Designing a minibinder against a DUF1642 protein

The starting design is a helical minibinder of 91 residues that lays its first helix across a DUF1642 domain-containing protein from Lactobacillales. All structures and binding effects here are computed, and would need experiments to confirm them.

The target, possibly one domain of the full protein: MKHKLGDYLYKNGNIYKLVPHWENNFVSEFYSIFLEEATGKMFCSPYLIKDDDSSYNTATEEQIKKFDLSEKLYQ

The starting binder: NSAADLTPAELAQVAILALRLIRRLKREGISKGTPAGRRARRIKRAMRANAAPGAEVGSEDDDEALDFLGVPVEAMRELYADVRELARLLQ

This is the structural model for those sequences.
Amino acid sequence: MKHKLGDYLYKNGNIYKLVPHWENNFVSEFYSIFLEEATGKMFCSPYLIKDDDSSYNTATEEQIKKFDLSEKLYQ
Amino acid sequence: NSAADLTPAELAQVAILALRLIRRLKREGISKGTPAGRRARRIKRAMRANAAPGAEVGSEDDDEALDFLGVPVEAMRELYADVRELARLLQ
């Protein structure tokens, strides 16, 4: 299973969204923003997530809705 | 070009750019006393002061600027102008 741009992932209490790179896209590695569930705060991650990193789980629909609601509040 | 109009994804791009510029300054040995050096120091201090306190985790790239989990998207909104100026100073 390979992750792709715009996917929502979950790991260790954080909901991640894979985002575009401003210089144009790596197809095998992605930057992300994440929502820390415990605090409700959103962060820019400095780490790349590889498209084959199985340690990240697919986010649930509930987690996606929580992320999207929070993202709107920051916009 | 207002920072207020940037989405969280665009703010992530600003953060990524900031870190790349700071690493470039270190790699090229640009003095902390130059305009670019002073701007980079200001940005780095602000990012670290606002960052979620991370465990002591080395980055995959062994970069000390990555000793935190992430920087709040709102902190990058406040730093947008500074990052753009740093980019200009290094062109």

Along binder helix 1, Pro8, Ala9 and Ala12 meet the target's Val19, Ile33, Cys44 and Glu71. The binder's Gln13, Ile16, Leu17 and Leu19 cover target Trp22, Tyr31 and Pro46, and its Arg20 forms a salt bridge with target Glu23. Binder Leu66 lies against target Pro46 and Tyr47, while binder Val71 and Val73 make backbone-to-backbone hydrogen bonds with target Cys44 and Met42. This is our first working design.

We begin with D5S, T7H and E74Y, which, from what the model says, likely diminish binding greatly. The binder's loop residues Asp5 and Thr7 have little contact to lose, whereas its Glu74, in helix 4, rests on target Tyr74. The variant cannot be placed reliably on the target, and no single change can be blamed.

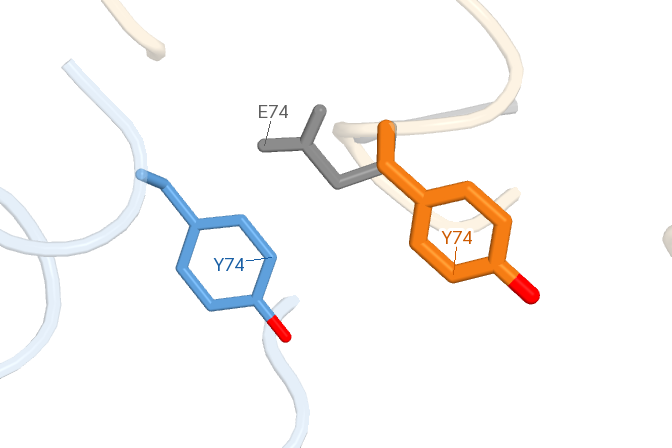
E74Y beside target Tyr74, with the old side chain gray, the new one orange and the target blue. Throughout, dashed lines are the polar contacts of just the one model drawn; the discussion ignores those that don't recur across predictions.

The way I read the prediction, R77F is a loss for binding. Arg77, in binder helix 4, donates a hydrogen bond to the backbone of target Tyr74. Phenylalanine cannot do this and brings a rigid ring, but the variant's placement is too uncertain to tell which matters.

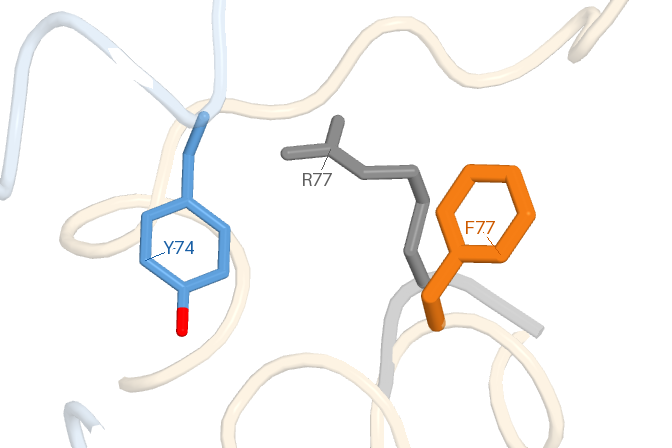
R77F beside target Tyr74.

If T7Y, Q13M and R77F are made together, the binder is expected to bind far worse. Gln13, in binder helix 1, lies against target Trp22 and hydrogen-bonds to the backbone of target Pro20, a bond methionine cannot keep. No dependable complex emerges, and R77F is already unfavorable alone.

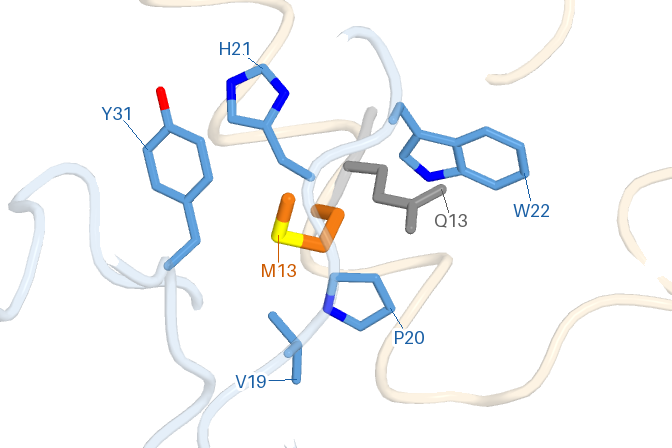
Q13M among target Pro20, His21 and Trp22.

Relative to the working design, L11H is predicted to bind worse. Leu11, in binder helix 1, only grazes target Cys44. A polar ring might disturb the binder's own packing, but there is no trustworthy complex against which to check this.

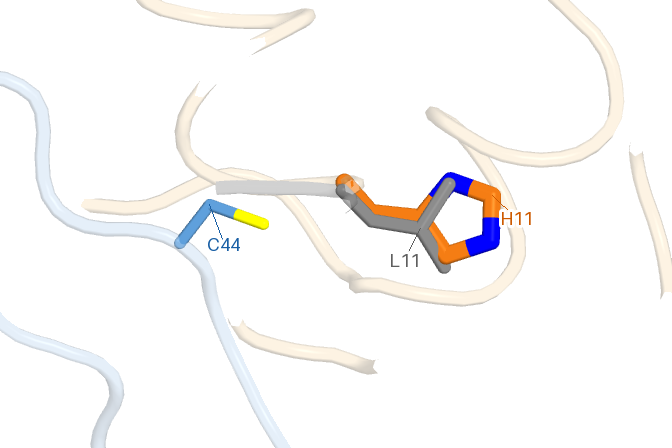
L11H near target Cys44.

Predicted affinity after D5P is about unchanged. Neither residue at this binder loop position holds a contact with the target. Elsewhere, binder Glu74 gains a hydrogen bond to target Tyr74 and binder Leu17 leaves target Trp22. The change is not kept.

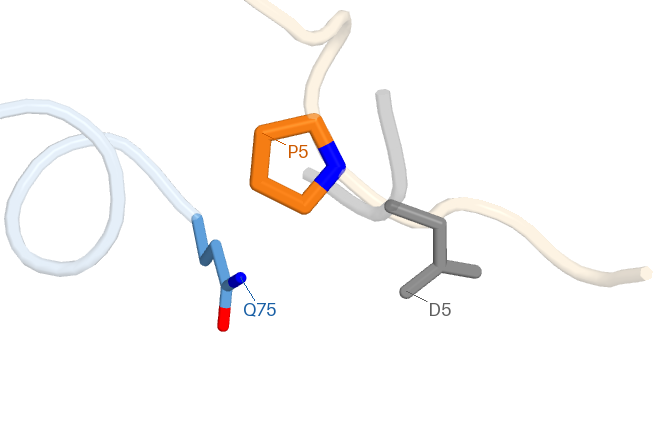
D5P with target Gln75.

According to the model, I16V, E60A and M76G likely weaken binding severely. Valine shortens the helix 1 side chain covering target Tyr31. Binder Glu60 has no lasting target contact and binder Met76 only brushes target Cys44, though glycine could destabilize helix 4. The variant finds no convincing position, and the causes cannot be separated.

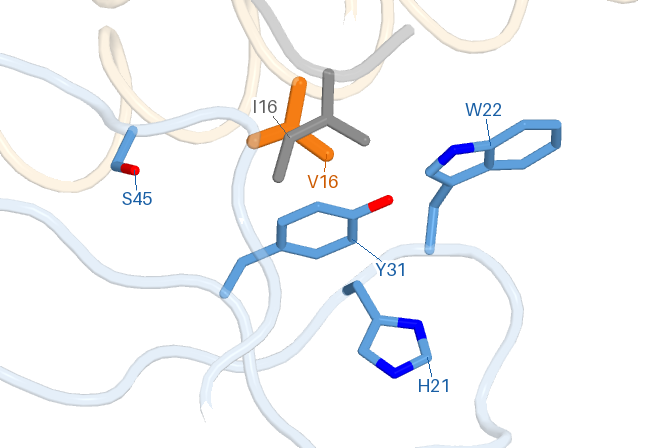
I16V among target His21, Trp22, Tyr31 and Ser45.

As I see it, V57W with R77I is a non-event for predicted binding. The loop tryptophan makes no stable target contact, and isoleucine gives up the bond to the backbone of target Tyr74. New hydrogen bonds, from binder Leu69 to target Ser45 and binder Glu74 to target Tyr74, may compensate. Losing the arginine is thus not always costly, but the working design stays as it is.

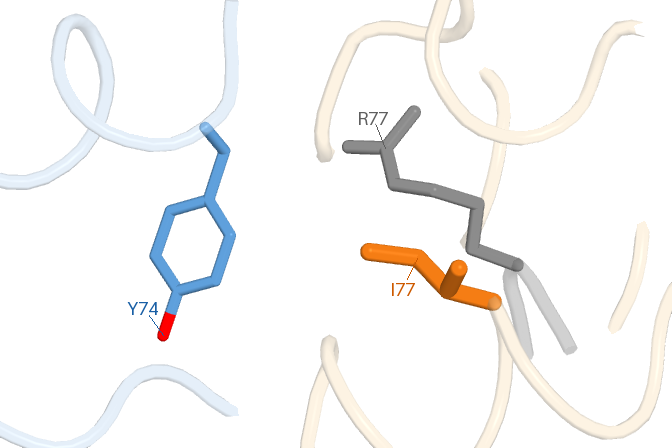
R77I beside target Tyr74.

If A15Q is made, the binder is predicted to bind far better. Ala15, in binder helix 1, hardly reaches target Cys44, whereas glutamine lies against both Cys44 and Pro46. The longer side chain probably fills space that alanine leaves empty. Binder Pro8 also gains target Met42, while binder Val73 loses its packing against Cys44. A15Q joins the working design.

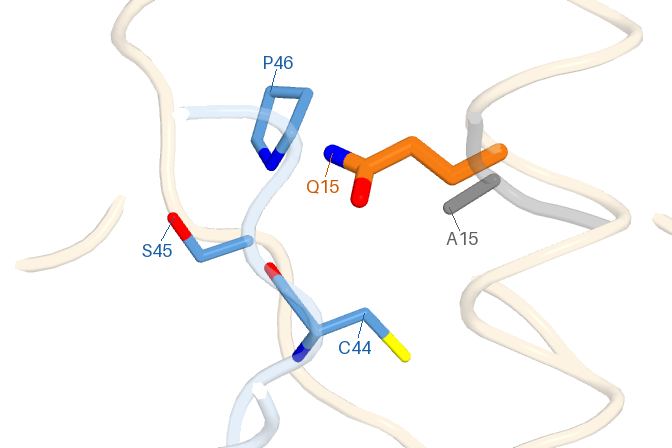
A15Q beside target Cys44, Ser45 and Pro46.

Against this new working design, L66P probably binds worse in the model. Leu66, in binder helix 3, by now only skims target Pro46. Proline contacts both Pro46 and Tyr47 and makes a backbone hydrogen bond to the latter, but binder Leu19 and Phe68 lose their respective packing against those residues. These losses, or strain from proline in a helix, may outweigh the gains.

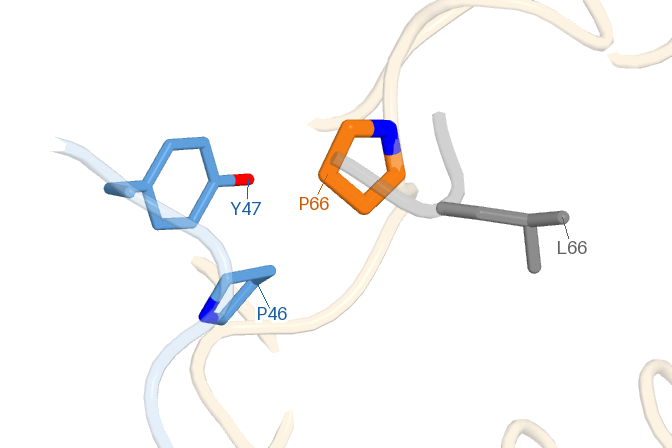
L66P beside target Pro46 and Tyr47.

Computed affinity after A9E, F68Q and P72S is improved. In binder helix 1, Glu9 settles against target Val19 and Ile33, which alanine by now scarcely reaches, although it sits near the like charge of target Glu71. Binder Gln68 and Ser72 retain the contacts with target Tyr47 and Phe43. Binder Gln15 gains a hydrogen bond to the backbone of target Cys44, while binder Gln13 loses its bonds to the target backbone. Fuller packing may explain the gain, but the credit belongs to the set, and all three are carried forward.

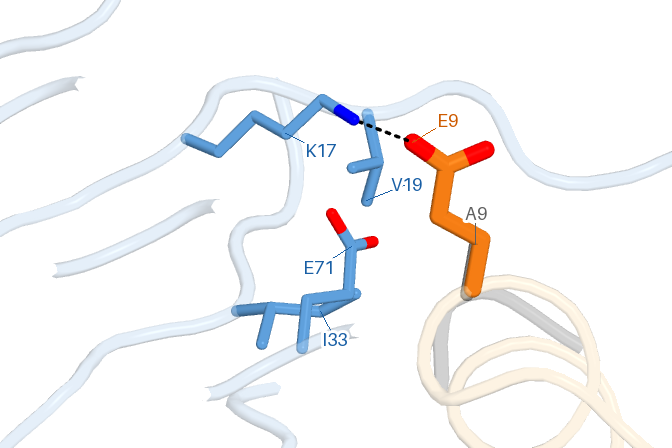
A9E among target Lys17, Val19, Ile33 and Glu71.

From what the model says, L11I likely has no effect on binding, and it is not kept. Either side chain just brushes target Cys44. Since histidine fares worse, binder position 11 seems to prefer an aliphatic residue.

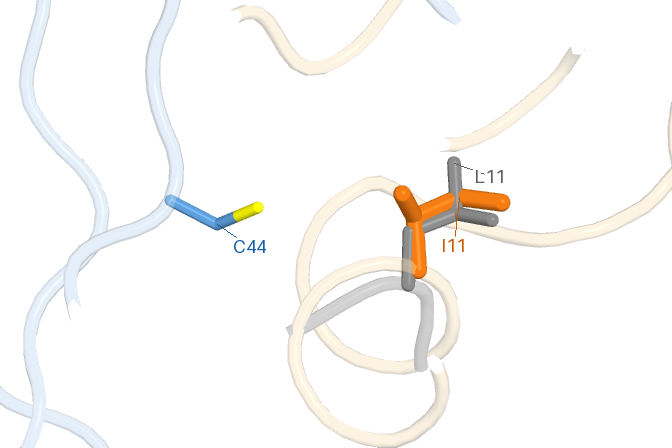
L11I near target Cys44.

I read I16V, Q68M and M76Y as a predicted loss for binding. Binder Val16 keeps target Tyr31 and meets Trp22 and Glu23, but gives up Pro46. Binder Met68 still rests on target Tyr47, and binder Tyr76 loses methionine's faint touch on Cys44. Both variants with I16V do poorly, but both also replace Met76, so either position could be responsible.

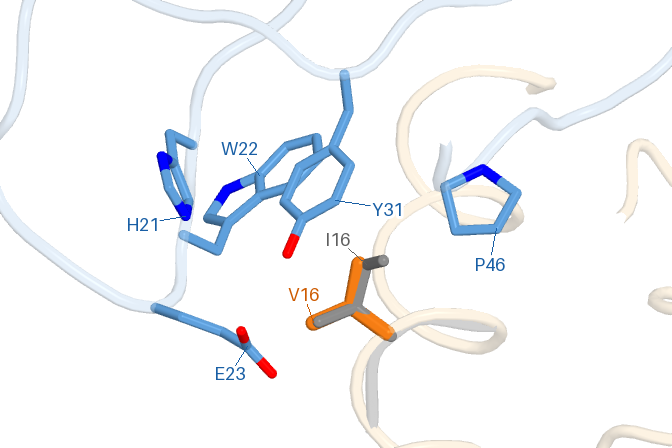
I16V among target Trp22, Glu23, Tyr31 and Pro46.

With E9L and G70P, the binder is expected to bind better. Binder Leu9 keeps target Val19 and Ile33, adds Trp22, and removes the negative charge near target Glu71, which plausibly suits this largely nonpolar patch. In the binder loop, Pro70 sits against target Phe34 and Ser45, where glycine makes only glancing contacts, and it may stiffen the backbone too. Their separate shares are unknown, and both enter the working design.

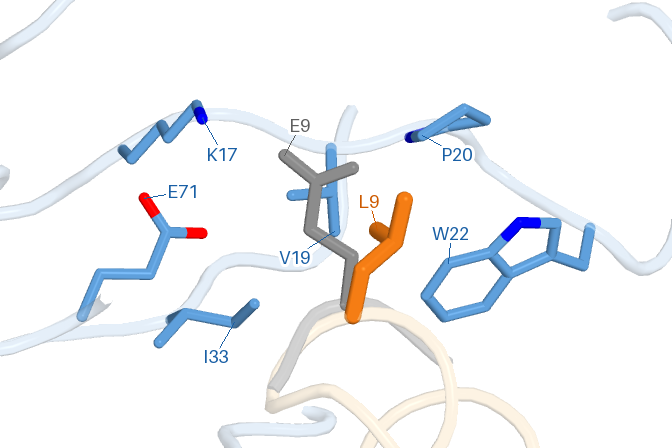
E9L among target Val19, Trp22, Ile33 and Glu71.

Relative to that design, P8Y, Q68L and S72I are predicted to bind far worse. Binder Pro8 nestles among target Ile33, Glu71 and Tyr74, where tyrosine may be too large. However, the binder residues facing target Tyr47 and Phe43 change too, and without a reliable complex crowding remains a guess.

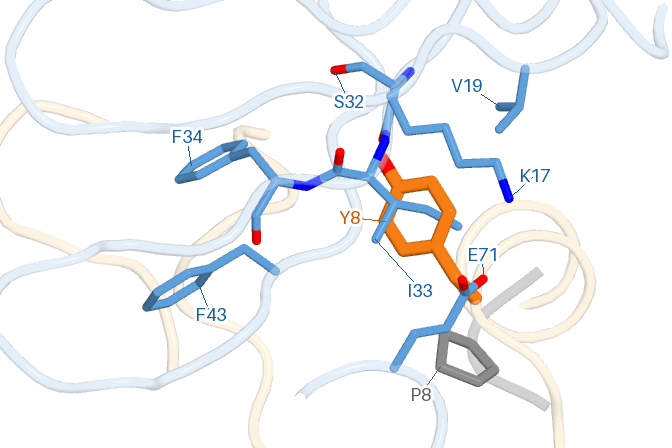
P8Y, with the variant laid onto the earlier design's pose, near target Val19, Ile33 and Glu71.

Modelled affinity after Q68G is essentially unchanged. Glycine reduces the contact between binder helix 3 and target Tyr47 to a light touch, suggesting that the glutamine side chain contributes little. The working design keeps Gln68.

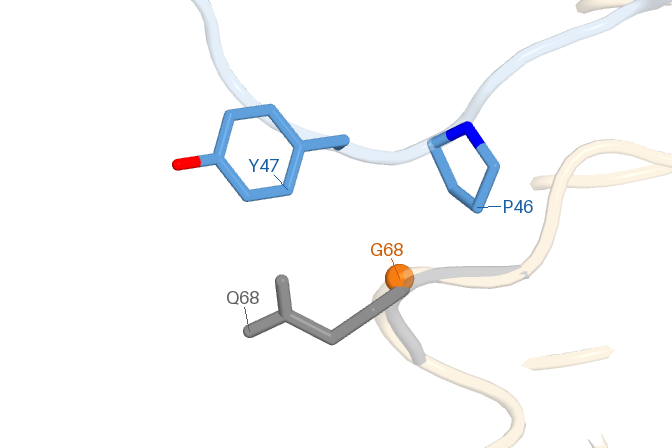
Q68G beside target Pro46 and Tyr47.

The model suggests that T7S and Q13R leave binding much as it is. Binder Ser7 still meets target Gln75, and binder Arg13 lies against target Trp22 as glutamine does, perhaps because both offer a run of methylene groups. Neither is adopted.

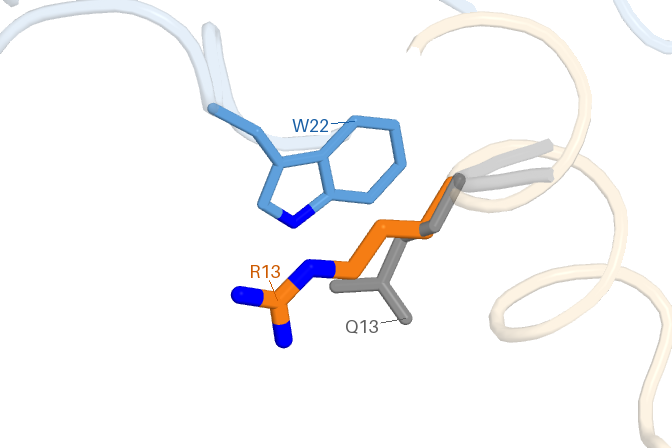
Q13R beside target Trp22.

The way I see the prediction, L69G is a loss for binding. Binder Leu69 touches the target only lightly, so its direct contacts explain little. With glycine, binder Pro70 gains target Pro46 and Tyr47, but binder Pro8, Ala12 and Ala52 lose target Tyr74, Trp22 and Phe34, respectively. The leucine may brace its loop and so help seat the whole binder.

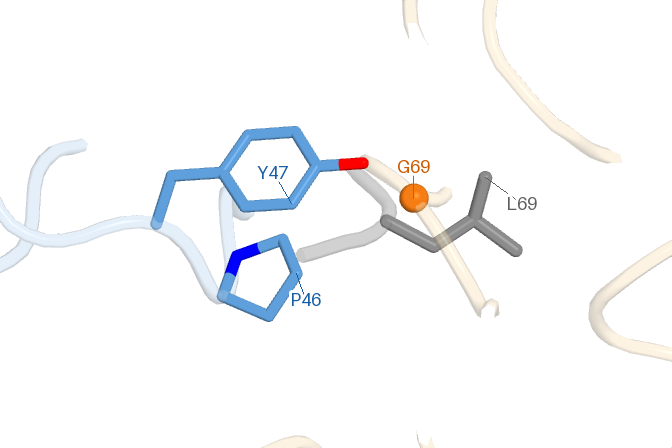
L69G near target Pro46 and Tyr47.

If A12L, R20Q and Q68H are made, the binder is expected to bind about equally well. In helix 1, binder Leu12 adds target Tyr31 and Ser45, but its neighbors Leu9 and Gln15 lose target Ile33 and Cys44. Binder Gln20 replaces the salt bridge to target Glu23 with a hydrogen bond, and binder His68 only skims Tyr47. Gains and losses may cancel, and the set is not kept.

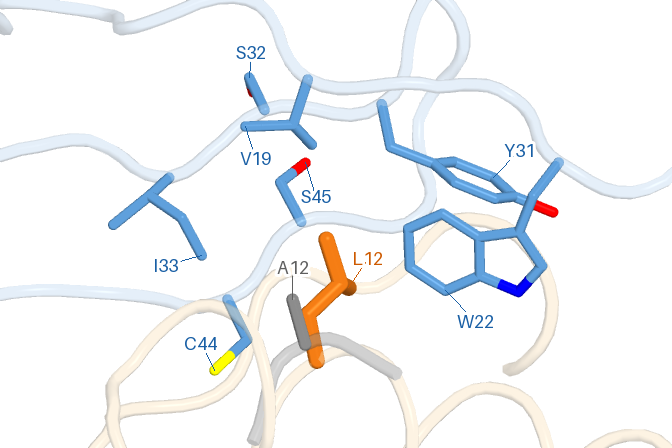
A12L among target Trp22, Tyr31, Ile33, Cys44 and Ser45.

Compared with the working design, E74L with R77I is predicted to bind worse. Binder Leu74 still rests on target Tyr74, but Ile77 loses the hydrogen bond to its backbone. In the variant that tolerates R77I, binder Glu74 supplies a hydrogen bond to that tyrosine. Leucine cannot, which may explain the difference.

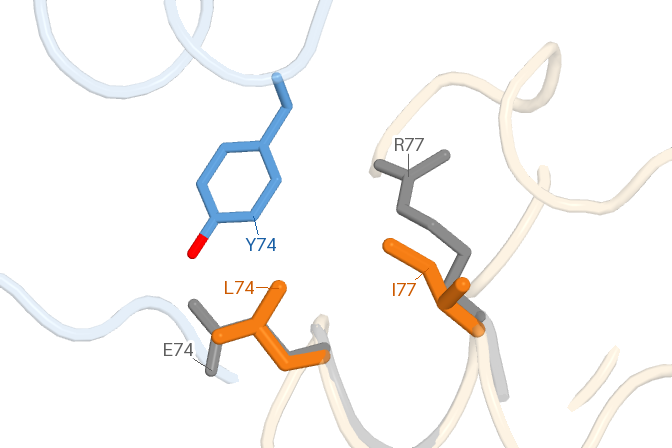
E74L and R77I beside target Tyr74.

The best design overall carries A9L, A15Q, F68Q, G70P and P72S. It is predicted to bind far better than the start, with a confidently modelled interface.

Its sequence: NSAADLTPLELAQVQILALRLIRRLKREGISKGTPAGRRARRIKRAMRANAAPGAEVGSEDDDEALDQLPVSVEAMRELYADVRELARLLQ

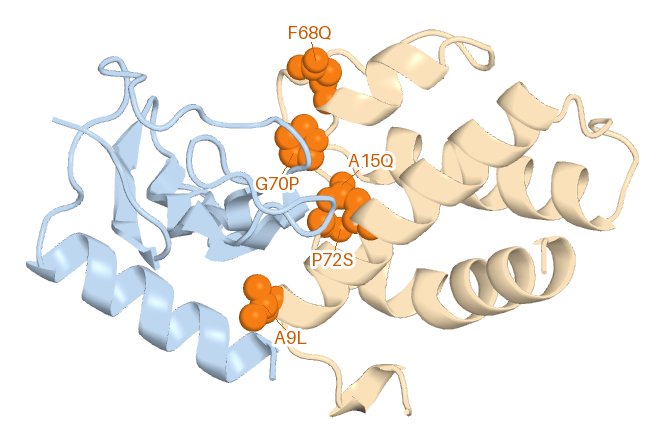
The whole final complex, with the target pale blue, the binder pale orange and side chains that differ from the start as orange spheres.

The predictions favor a binder whose first helix closely covers the target's nonpolar surface. The clearest gain is glutamine at binder position 15, reaching target Cys44 and Pro46. Around it, the favored design has a compact Pro8 against target Ile33, a hydrophobic Leu9 on target Val19, Trp22 and Ile33, and Ile16 over target Tyr31. Binder Arg20 and Arg23 offer positive charge to target Glu23.

Beside that helix, the predictions favor a binder loop with Pro70 against target Phe34 and Ser45, followed by backbone pairing from binder Val71 and Val73 to target Cys44 and Met42. Helix 4 appears to need a polar side chain that can hydrogen-bond to target Tyr74. Binder positions 5 and 68 look tolerant. The single changes to avoid are histidine at 11, proline at 66, glycine at 69 and phenylalanine at 77. Enlarging Pro8, shortening Ile16 and replacing Met76 in the binder also look risky, though that evidence comes only from combined changes.